Side chains at the interface of a minibinder and a B30.2/SPRY domain

The target was a B30.2/SPRY domain-containing protein from Lepidosauria, possibly a single domain of it: MPVEQANVTLDPDTAHPDFTLSEDRKSARCGDVRKDLPDNPERFDAKYCVLGCEGFTTGRHYWEVEMQESRHWIVGVARESVKRKGWFCFNPEEGIWAVGQRGDQCQAYTSPETLLSLSSHLKRIRLFLDCTGGQVAFFNADTGASIFTFPPVSFPQERIRPWFWVGIGSQITLFPLRDVE

The starting design was a 94-residue minibinder: NAREFIDEIAEIVKELLFEKLFGPLSEKQKKRRIEKFRRALEALMKSEKGKEFLENLDEEVIEEFFRELIELILEGGGLSYEEAKEIVREARRR

Predicted structure:
């Protein structure tokens, strides 16, 4: 099956109130100022998360996320029904498959966490999702080197969405830029 | 109890974050950061892991709780993982 590049945009209805999203919904930054946004059921209210608008049930997809100089980011996928309110762990049992950096430590969000050694020059990650084959994998977008591949996943019968966590003072940008359609 | 724990941890974090680990933040930024931290800690204490921790069930539960506290401190940004672990170690001693 061909692998298609997904045109991922950020869903403002899910974004934590501390986020500022770019007008084209391709960038998210977490700041110090909490916005006066509705506390709708789908919005994350404690964890600094946001979902992508697109959701997948079939096929093979990839997209890329650039973190540049940011040191506090987690990127991956989540099941549609992932918890939105209150405190929860990031792991496959909660429906999240991700890798990230917290300060000077990089890890895959397995249970327990798997430490990763990432290049200090890592700026962009390619995420790969195979819904049918049950695979989530992460690659250095510039070199093609494998960063981490989760063990085979049995996805629930629900959409799997791009998922992001961004720490205060950090920013991520999704690629491709701007919707080509 | 949960309220006493929250107040104690928030005070330790306030002392360590603003005196030792953060650079020059404005007083307005400091207040906002402490408010964010207290809200997150309250959410953690209301969670199942917070409730299990207060019941002091077993060593694995306690260690999981403190791992979550490290993650909570890291969400504030600007800290290394080792710095966050140091804050948690200090909190555990008190």
């Amino acid at each position: 099956m061909p692998v298609e590049q997904a045109n991922v945009t950020l869903d403002p209805d899910t974004a934590h109130p501390d986020f500022t999203l770019s007008e084209d919904r391709k960038s998210a930054r977490c700041g110090d100022v909490r916005k006066d946004l509705p506390d709708n059921p789908e919005r994350f209210d404690a964890k600094y998360c946001v979902l992508g608008c697109e959701g997948f049930t079939t096929g093979r997809h990839y997209w890329e996320v650039e973190m540049q100089e940011s040191r506090h980011w987690i990127v991956g996928v989540a099941r549609e029904s992932v918890k939105r309110k209150g405190w929860f762990c990031f792991n496959p049992e909660e429906g999240i498959w991700a890798v990230g950096q917290r300060g000077d430590q990089c890890q895959a969000y397995t249970s327990p966490e798997t430490l990763l050694s990432l290049s200090s020059h890592l700026k962009r990650i390619r995420l790969f999702l195979d819904c049918t084959g049950g695979q989530v994998a992460f690659f250095n977008a510039d070199t093609g080197a494998s960063i981490f591949t989760f063990p085979p996943v049995s996805f629930p019968q629900e959409r799997i969405r791009p998922w992001f966590w961004v720490g205060i003072g950090s920013q991520i940008t999704l690629f491709p830029l701007r919707d080509v359609e | 109890n949960a309220r006493e724990f929250i107040d104690e941890i928030a005070e330790i974090v306030k002392e360590l974050l603003f005196e030792k680990l953060f650079g020059p933040l404005s007083e307005k930024q400091k207040k906002r950061r402490i408010e964010k931290f207290r809200r997150a800690l309250e959410a953690l204490m209301k969670s199942e892991k917070g409730k299990e921790f207060l019941e002091n069930l077993d060593e694995e539960v306690i260690e999981e709780f403190f791992r979550e506290l490290i993650e909570l401190i890291l969400e504030g940004g600007g800290l290394s993982y080792e710095e966050a672990k140091e804050i948690v170690r200090e909190a555990r001693r008190r």

All structures and outcomes here were computed rather than measured, and real binding may differ.

The site combined the target's strand residues H72, R102, Q105 and W165 with loops bearing charged side chains (D18, D32, R34, K47) and aromatic or aliphatic ones (Y48, W87, I168). From binder helix 2, R33 and K36 formed salt bridges with target D32 and D18, respectively. From helix 4, E71 and E75 did the same with target R102 and K47. Binder L44, E68 and L72 gathered around target W87.

The first candidate carried G78E, and its predicted effect on binding was strongly unfavorable. In the loop after helix 4, G78 had made a backbone hydrogen bond to target H72, but the mutant could not be placed reliably. Glycine allows unusual backbone angles, which this version of the loop may have needed. The starting sequence remained the working design.

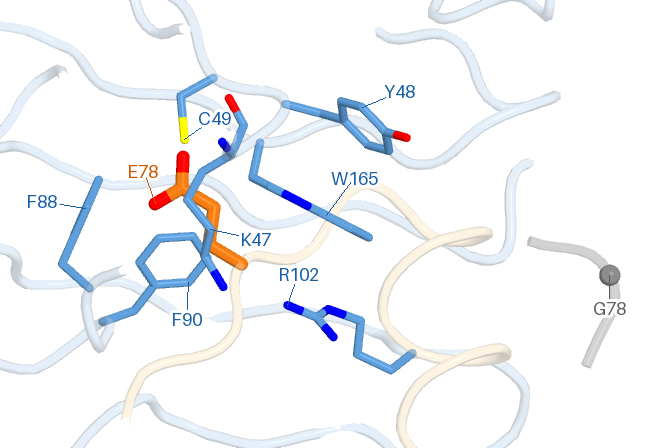
G78E overlaid on the earlier pose, with the old side chain gray, the new one orange, and target residues including K47, Y48 and W165 blue. Dashes in these pictures mark polar contacts in a single prediction; only those that persist from model to model count as bonds in the text.

Against the working design, G76V won on predicted affinity and was carried forward. At this helix 4 position, glycine had only grazed target I168, whereas valine also brushed Y48. Elsewhere, binder R39 began packing against target R34, and binder Y81 lost its contacts with target D104 and Q105. A small nonpolar side chain may have seated the helix better.

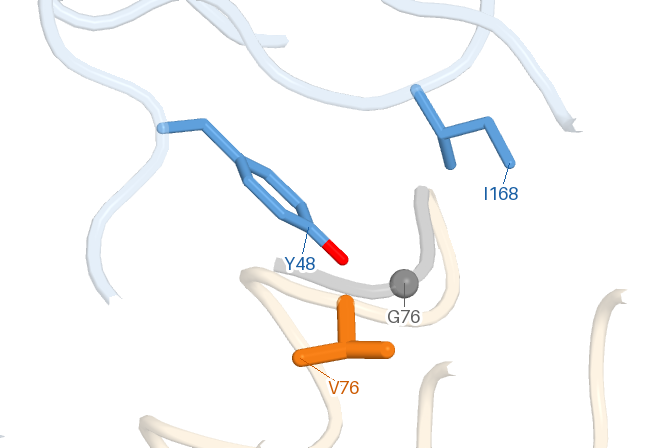
G76V beside target Y48 and I168.

With R39H, affinity probably sank below that of the working design. The helix 2 arginine had packed against target R34 despite their like charges, while histidine only skimmed R34, D45 and A46. Arginines can stack their flat ends, so the packing may have outweighed the repulsion.

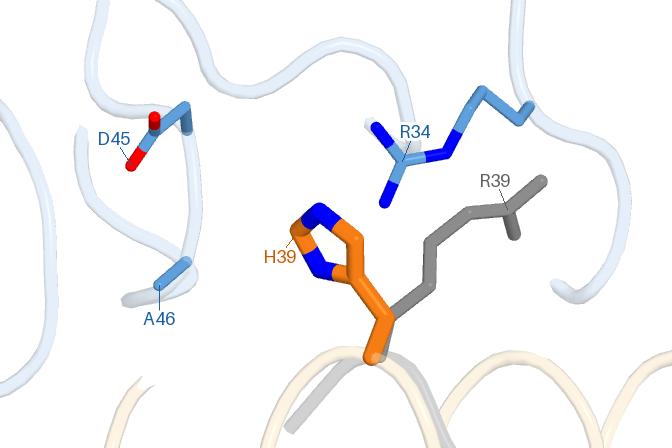
R39H with target R34, D45 and A46.

K36Y, R39Q and L79E together left a much weaker binder in the prediction. Y36 still rested against target Y48 but lacked lysine's salt bridge to D18 and hydrogen bonds to G31 and Y48. Q39 found no lasting partner. In the loop, E79 gained a salt bridge to target R71, apparently too little to compensate.

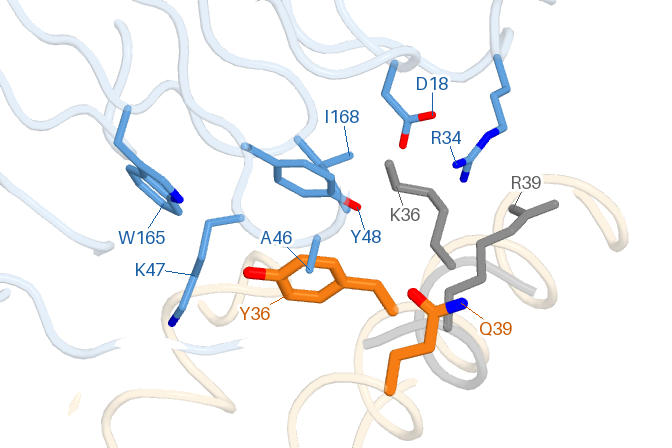
K36Y and R39Q near target D18, R34, Y48 and I168.

R39Q, V76I and G78L were evaluated together, and the computed verdict was strongly unfavorable. Q39 scarcely reached target R34, I76 lost valine's light contacts, and L78 lacked the backbone hydrogen bond to target H72. Since each position gave something up, no single mutation could be blamed.

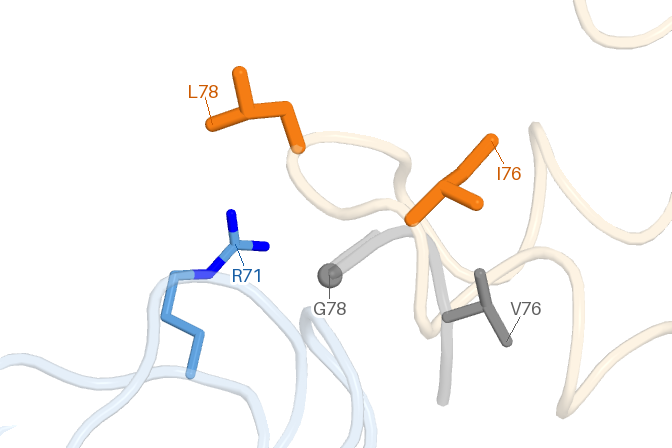
G78L and V76I with target R71, the old binder overlaid on the new pose.

The candidate with K36A, E75P and V76L lost heavily to the working design on predicted affinity. Alanine removed the salt bridge to target D18, and proline removed those to target K47 and R102, lying against H72 instead. L76 only grazed target I168. Proline lacks a backbone amide hydrogen and may also have distorted helix 4.

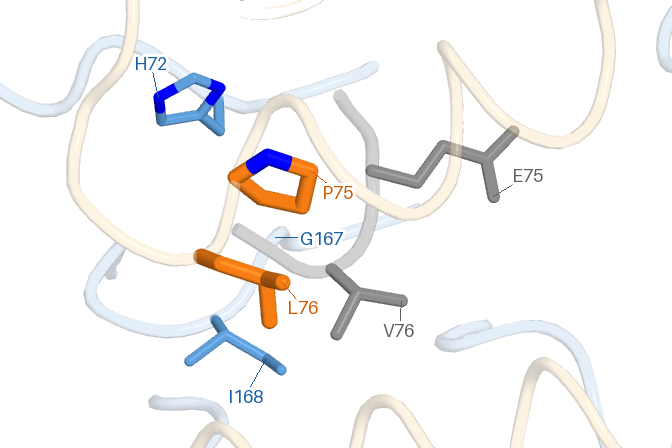
E75P and V76L with target H72, G167 and I168, the old binder overlaid on the new pose.

With R39K, A40F and L79S, expected affinity fell far below that of the working design. R39 had leaned on target R34, A40 had lightly touched target W87, and L79 had skimmed target H72 and G103. Phenylalanine might have crowded helix 2 against the target, but there was no dependable pose to support that explanation.

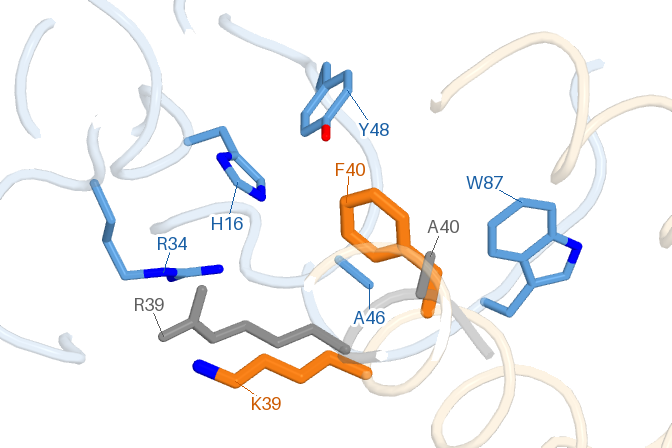
A40F and R39K near target R34, Y48 and W87.

E68D, G78E and V88I were predicted to leave the binder much weaker. In helix 4, the shorter D68 lost glutamate's hydrogen bond to target W87, suggesting that reach mattered even with charge preserved. E78 lay against target H72 without the backbone hydrogen bond. Position 88, in helix 5, had no persistent target contact before or after.

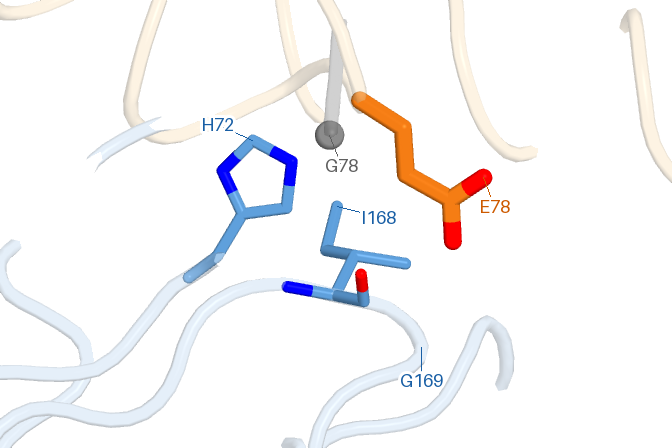
G78E beside target H72, I168 and G169.

For K49Q, E71N and V76K, the predicted effect on binding was strongly unfavorable. Position 49, in helix 3, still only brushed target C89. N71 replaced the salt bridge to target R102 with a hydrogen bond and packing. K76 hydrogen-bonded to target Y48, while binder E75 stopped packing against target W87. The new bonds may have been a poor exchange for a charge pair.

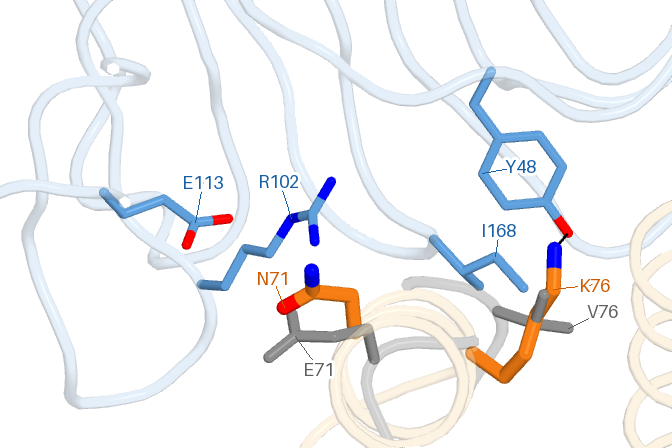
V76K and E71N with target Y48, R102, E113 and I168.

Against the working design, the combination of R33N, L72F and L79Q lost by a wide margin on modelled affinity. Asparagine removed the charge that had paired with target D32, phenylalanine enlarged a helix 4 side chain already against target W87, and glutamine replaced a loop leucine that made little contact. The placement was too uncertain to show which mattered.

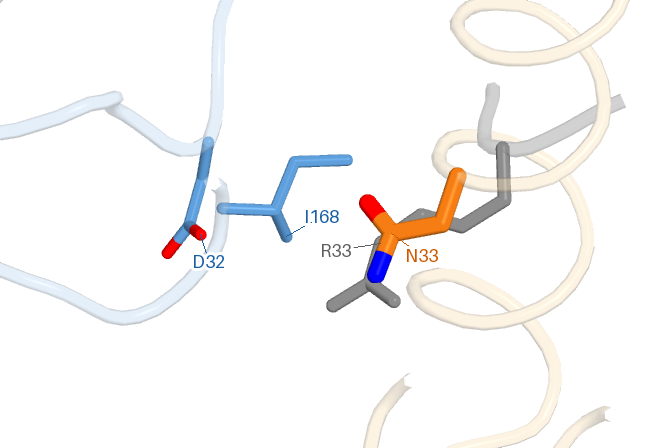
R33N beside target D32 and I168.

With L44I, E68R and E71Y, predicted affinity dropped far below that of the working design. L44, in helix 2, and E68 had both engaged target W87, and E71 had paired with target R102. No trustworthy pose emerged, though removing acids and adding arginine near a basic patch could plausibly have hurt.

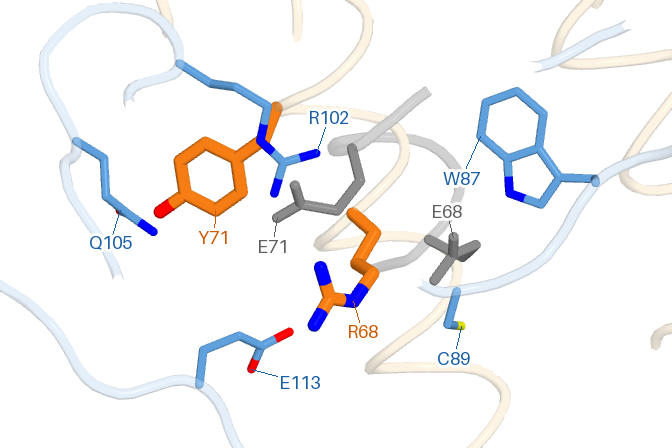
E68R and E71Y overlaid on the earlier pose, near target W87, C89 and R102.

R39Q alone made for a much weaker binder in the prediction. Glutamine relieved the like-charge pairing and hydrogen-bonded to target R34, but no longer packed against it. Binder R32 also lost its packing with target D32, and binder G78 its bond to target H72. As with histidine, the result suggested that arginine's packing helped position the binder.

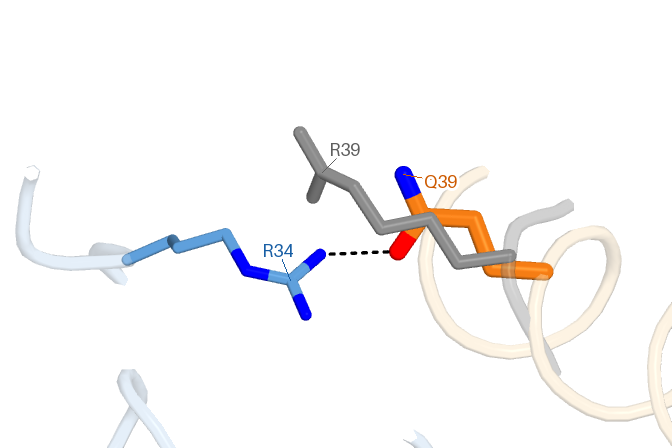
R39Q beside target R34.

L72V, G77S and G78E were evaluated together, and the predicted effect on binding was favorable, making this the working design. V72 stayed against target W87, and loop residue S77 brushed target H72 as well as I168. This time E78 kept the backbone hydrogen bond to target H72 and added packing against I168. Binder E75 gained hydrogen bonds to target W165 and the Y48 backbone. G78E had fared badly before, so its effect probably depended on its neighbors, although none of these mutations was isolated in this background.

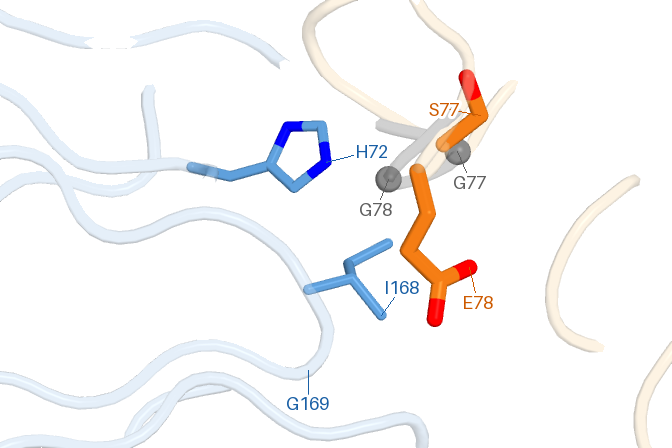
G78E and G77S with target H72, I168 and G169.

The candidate carrying A40G, E75K and Y81F lost heavily to the new working design on predicted affinity. E75 had formed salt bridges with target K47 and R102, which lysine would be expected to repel. Glycine might have loosened helix 2, and phenylalanine removed the hydroxyl from a helix 5 ring lying against target Q105. Without a reliable pose, the cause stayed uncertain.

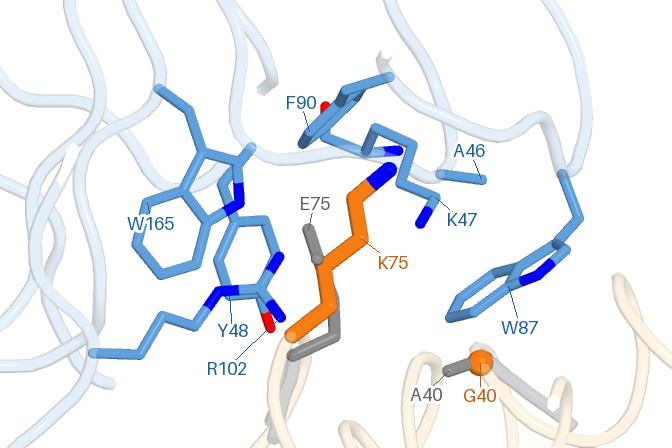
E75K and A40G overlaid on the earlier pose, near target K47, W87, R102 and W165.

With F22P, K49M and V72L, predicted affinity rose above that of the working design, and all three were kept. The restored L72 packed against target W87, as valine had. Neither loop position 22 nor position 49 held a lasting target contact before or after, and the salt bridge to target D32 passed from binder R33 to R32. These contacts did not explain the gain.

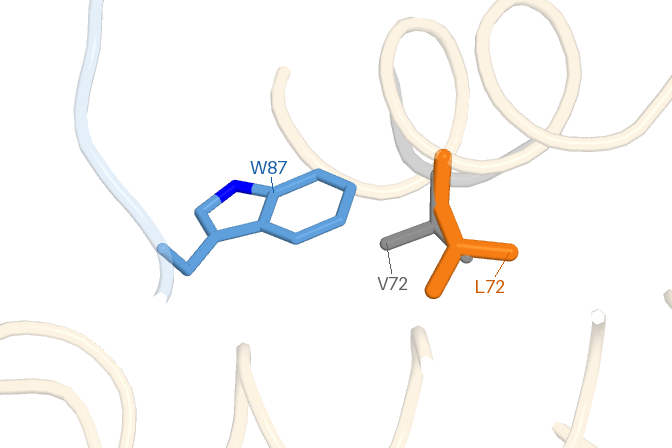
V72L beside target W87.

A40N, E78D and Y81R left a binder expected to be weaker. N40 gained a hydrogen bond to target Y48, D78 bonded to target H72 through its side chain instead of its backbone, and R81 stayed against target Q105. The cost may have arisen elsewhere, since binder K36 lost its bond to the target's G31 backbone and binder A43 its packing against target W87.

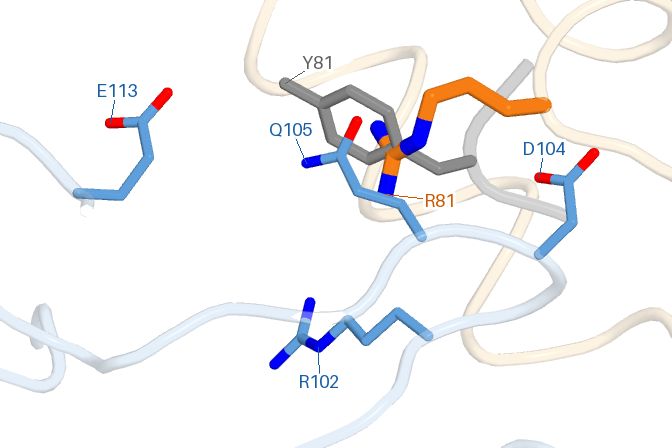
Y81R with target R102, D104, Q105 and E113.

E75P was evaluated alone, and the computed effect on binding was strongly unfavorable. Glutamate had nestled among target K47, Y48, W87 and W165, combining packing with a salt bridge and hydrogen bonds. Proline kept only the packing against W165, and binder E78 lost its bond to target H72. Both the missing carboxylate and a disturbed helix could have contributed.

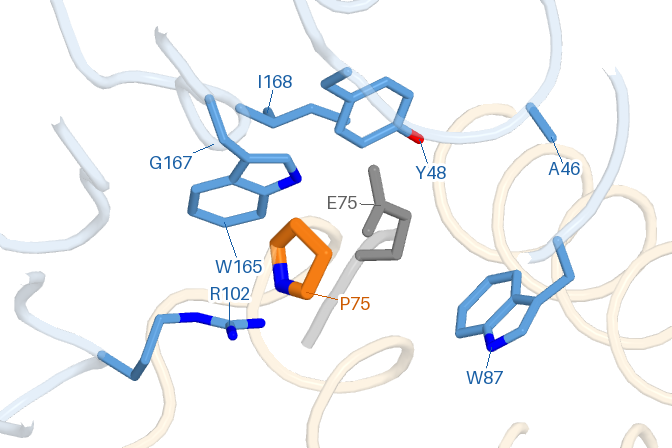
E75P among target Y48, W87, R102 and W165.

Against the working design, A43G, L44F and Y81K together lost by a large margin on predicted affinity. In helix 2, G43 gave up alanine's contact with target W87, while the bulkier F44 remained against that ring. K81 still met target Q105. Binder R39 and L74 stopped packing against target R34 and R102, respectively, suggesting a wider change in fit.

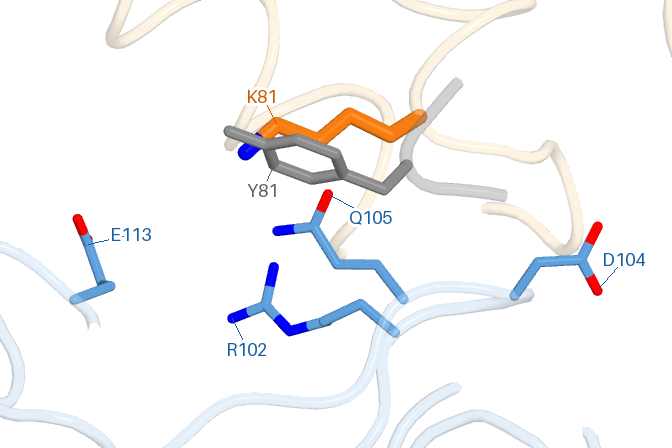
Y81K with target R102, D104, Q105 and E113.

The best design overall carried F22P, K49M, G76V, G77S and G78E. It had a confidently modelled interface and was predicted to bind far better than the start.

Its sequence was: NAREFIDEIAEIVKELLFEKLPGPLSEKQKKRRIEKFRRALEALMKSEMGKEFLENLDEEVIEEFFRELIELILEVSELSYEEAKEIVREARRR

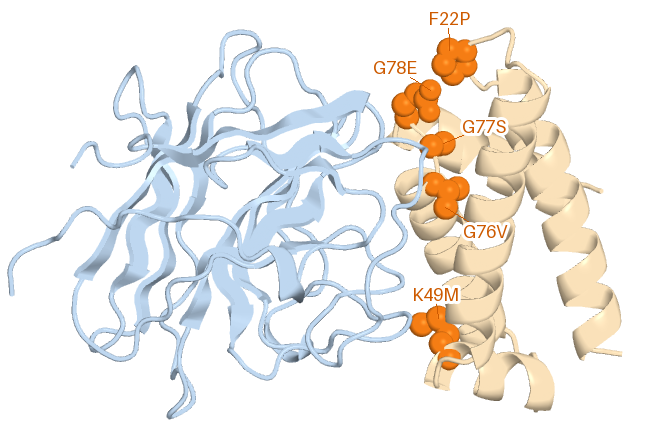
The final complex, with the target pale blue, the binder pale orange, and side chains that differ from the start as orange spheres.

Against this target, the predictions favored a basic helix 2, with binder K36 and R32 meeting target D18 and D32 and binder R39 packed against target R34. They favored glutamates on helix 4: E68 reaching target W87, E71 paired with target R102, and E75 among target K47, Y48 and W165. Aliphatic side chains at binder positions 43, 44 and 72 covered target W87, valine suited position 76, and every improved design kept the backbone hydrogen bond from position 78 to target H72.

The clearest changes to avoid were histidine or glutamine at binder position 39 and proline at 75. Replacing binder K36 or E71, or adding aromatic bulk near target W87, also fared poorly, though these were tested only in combinations. Glutamate at 78 appeared in favored designs only alongside V76 and S77, so the predictions supported treating that stretch of the binder as a unit.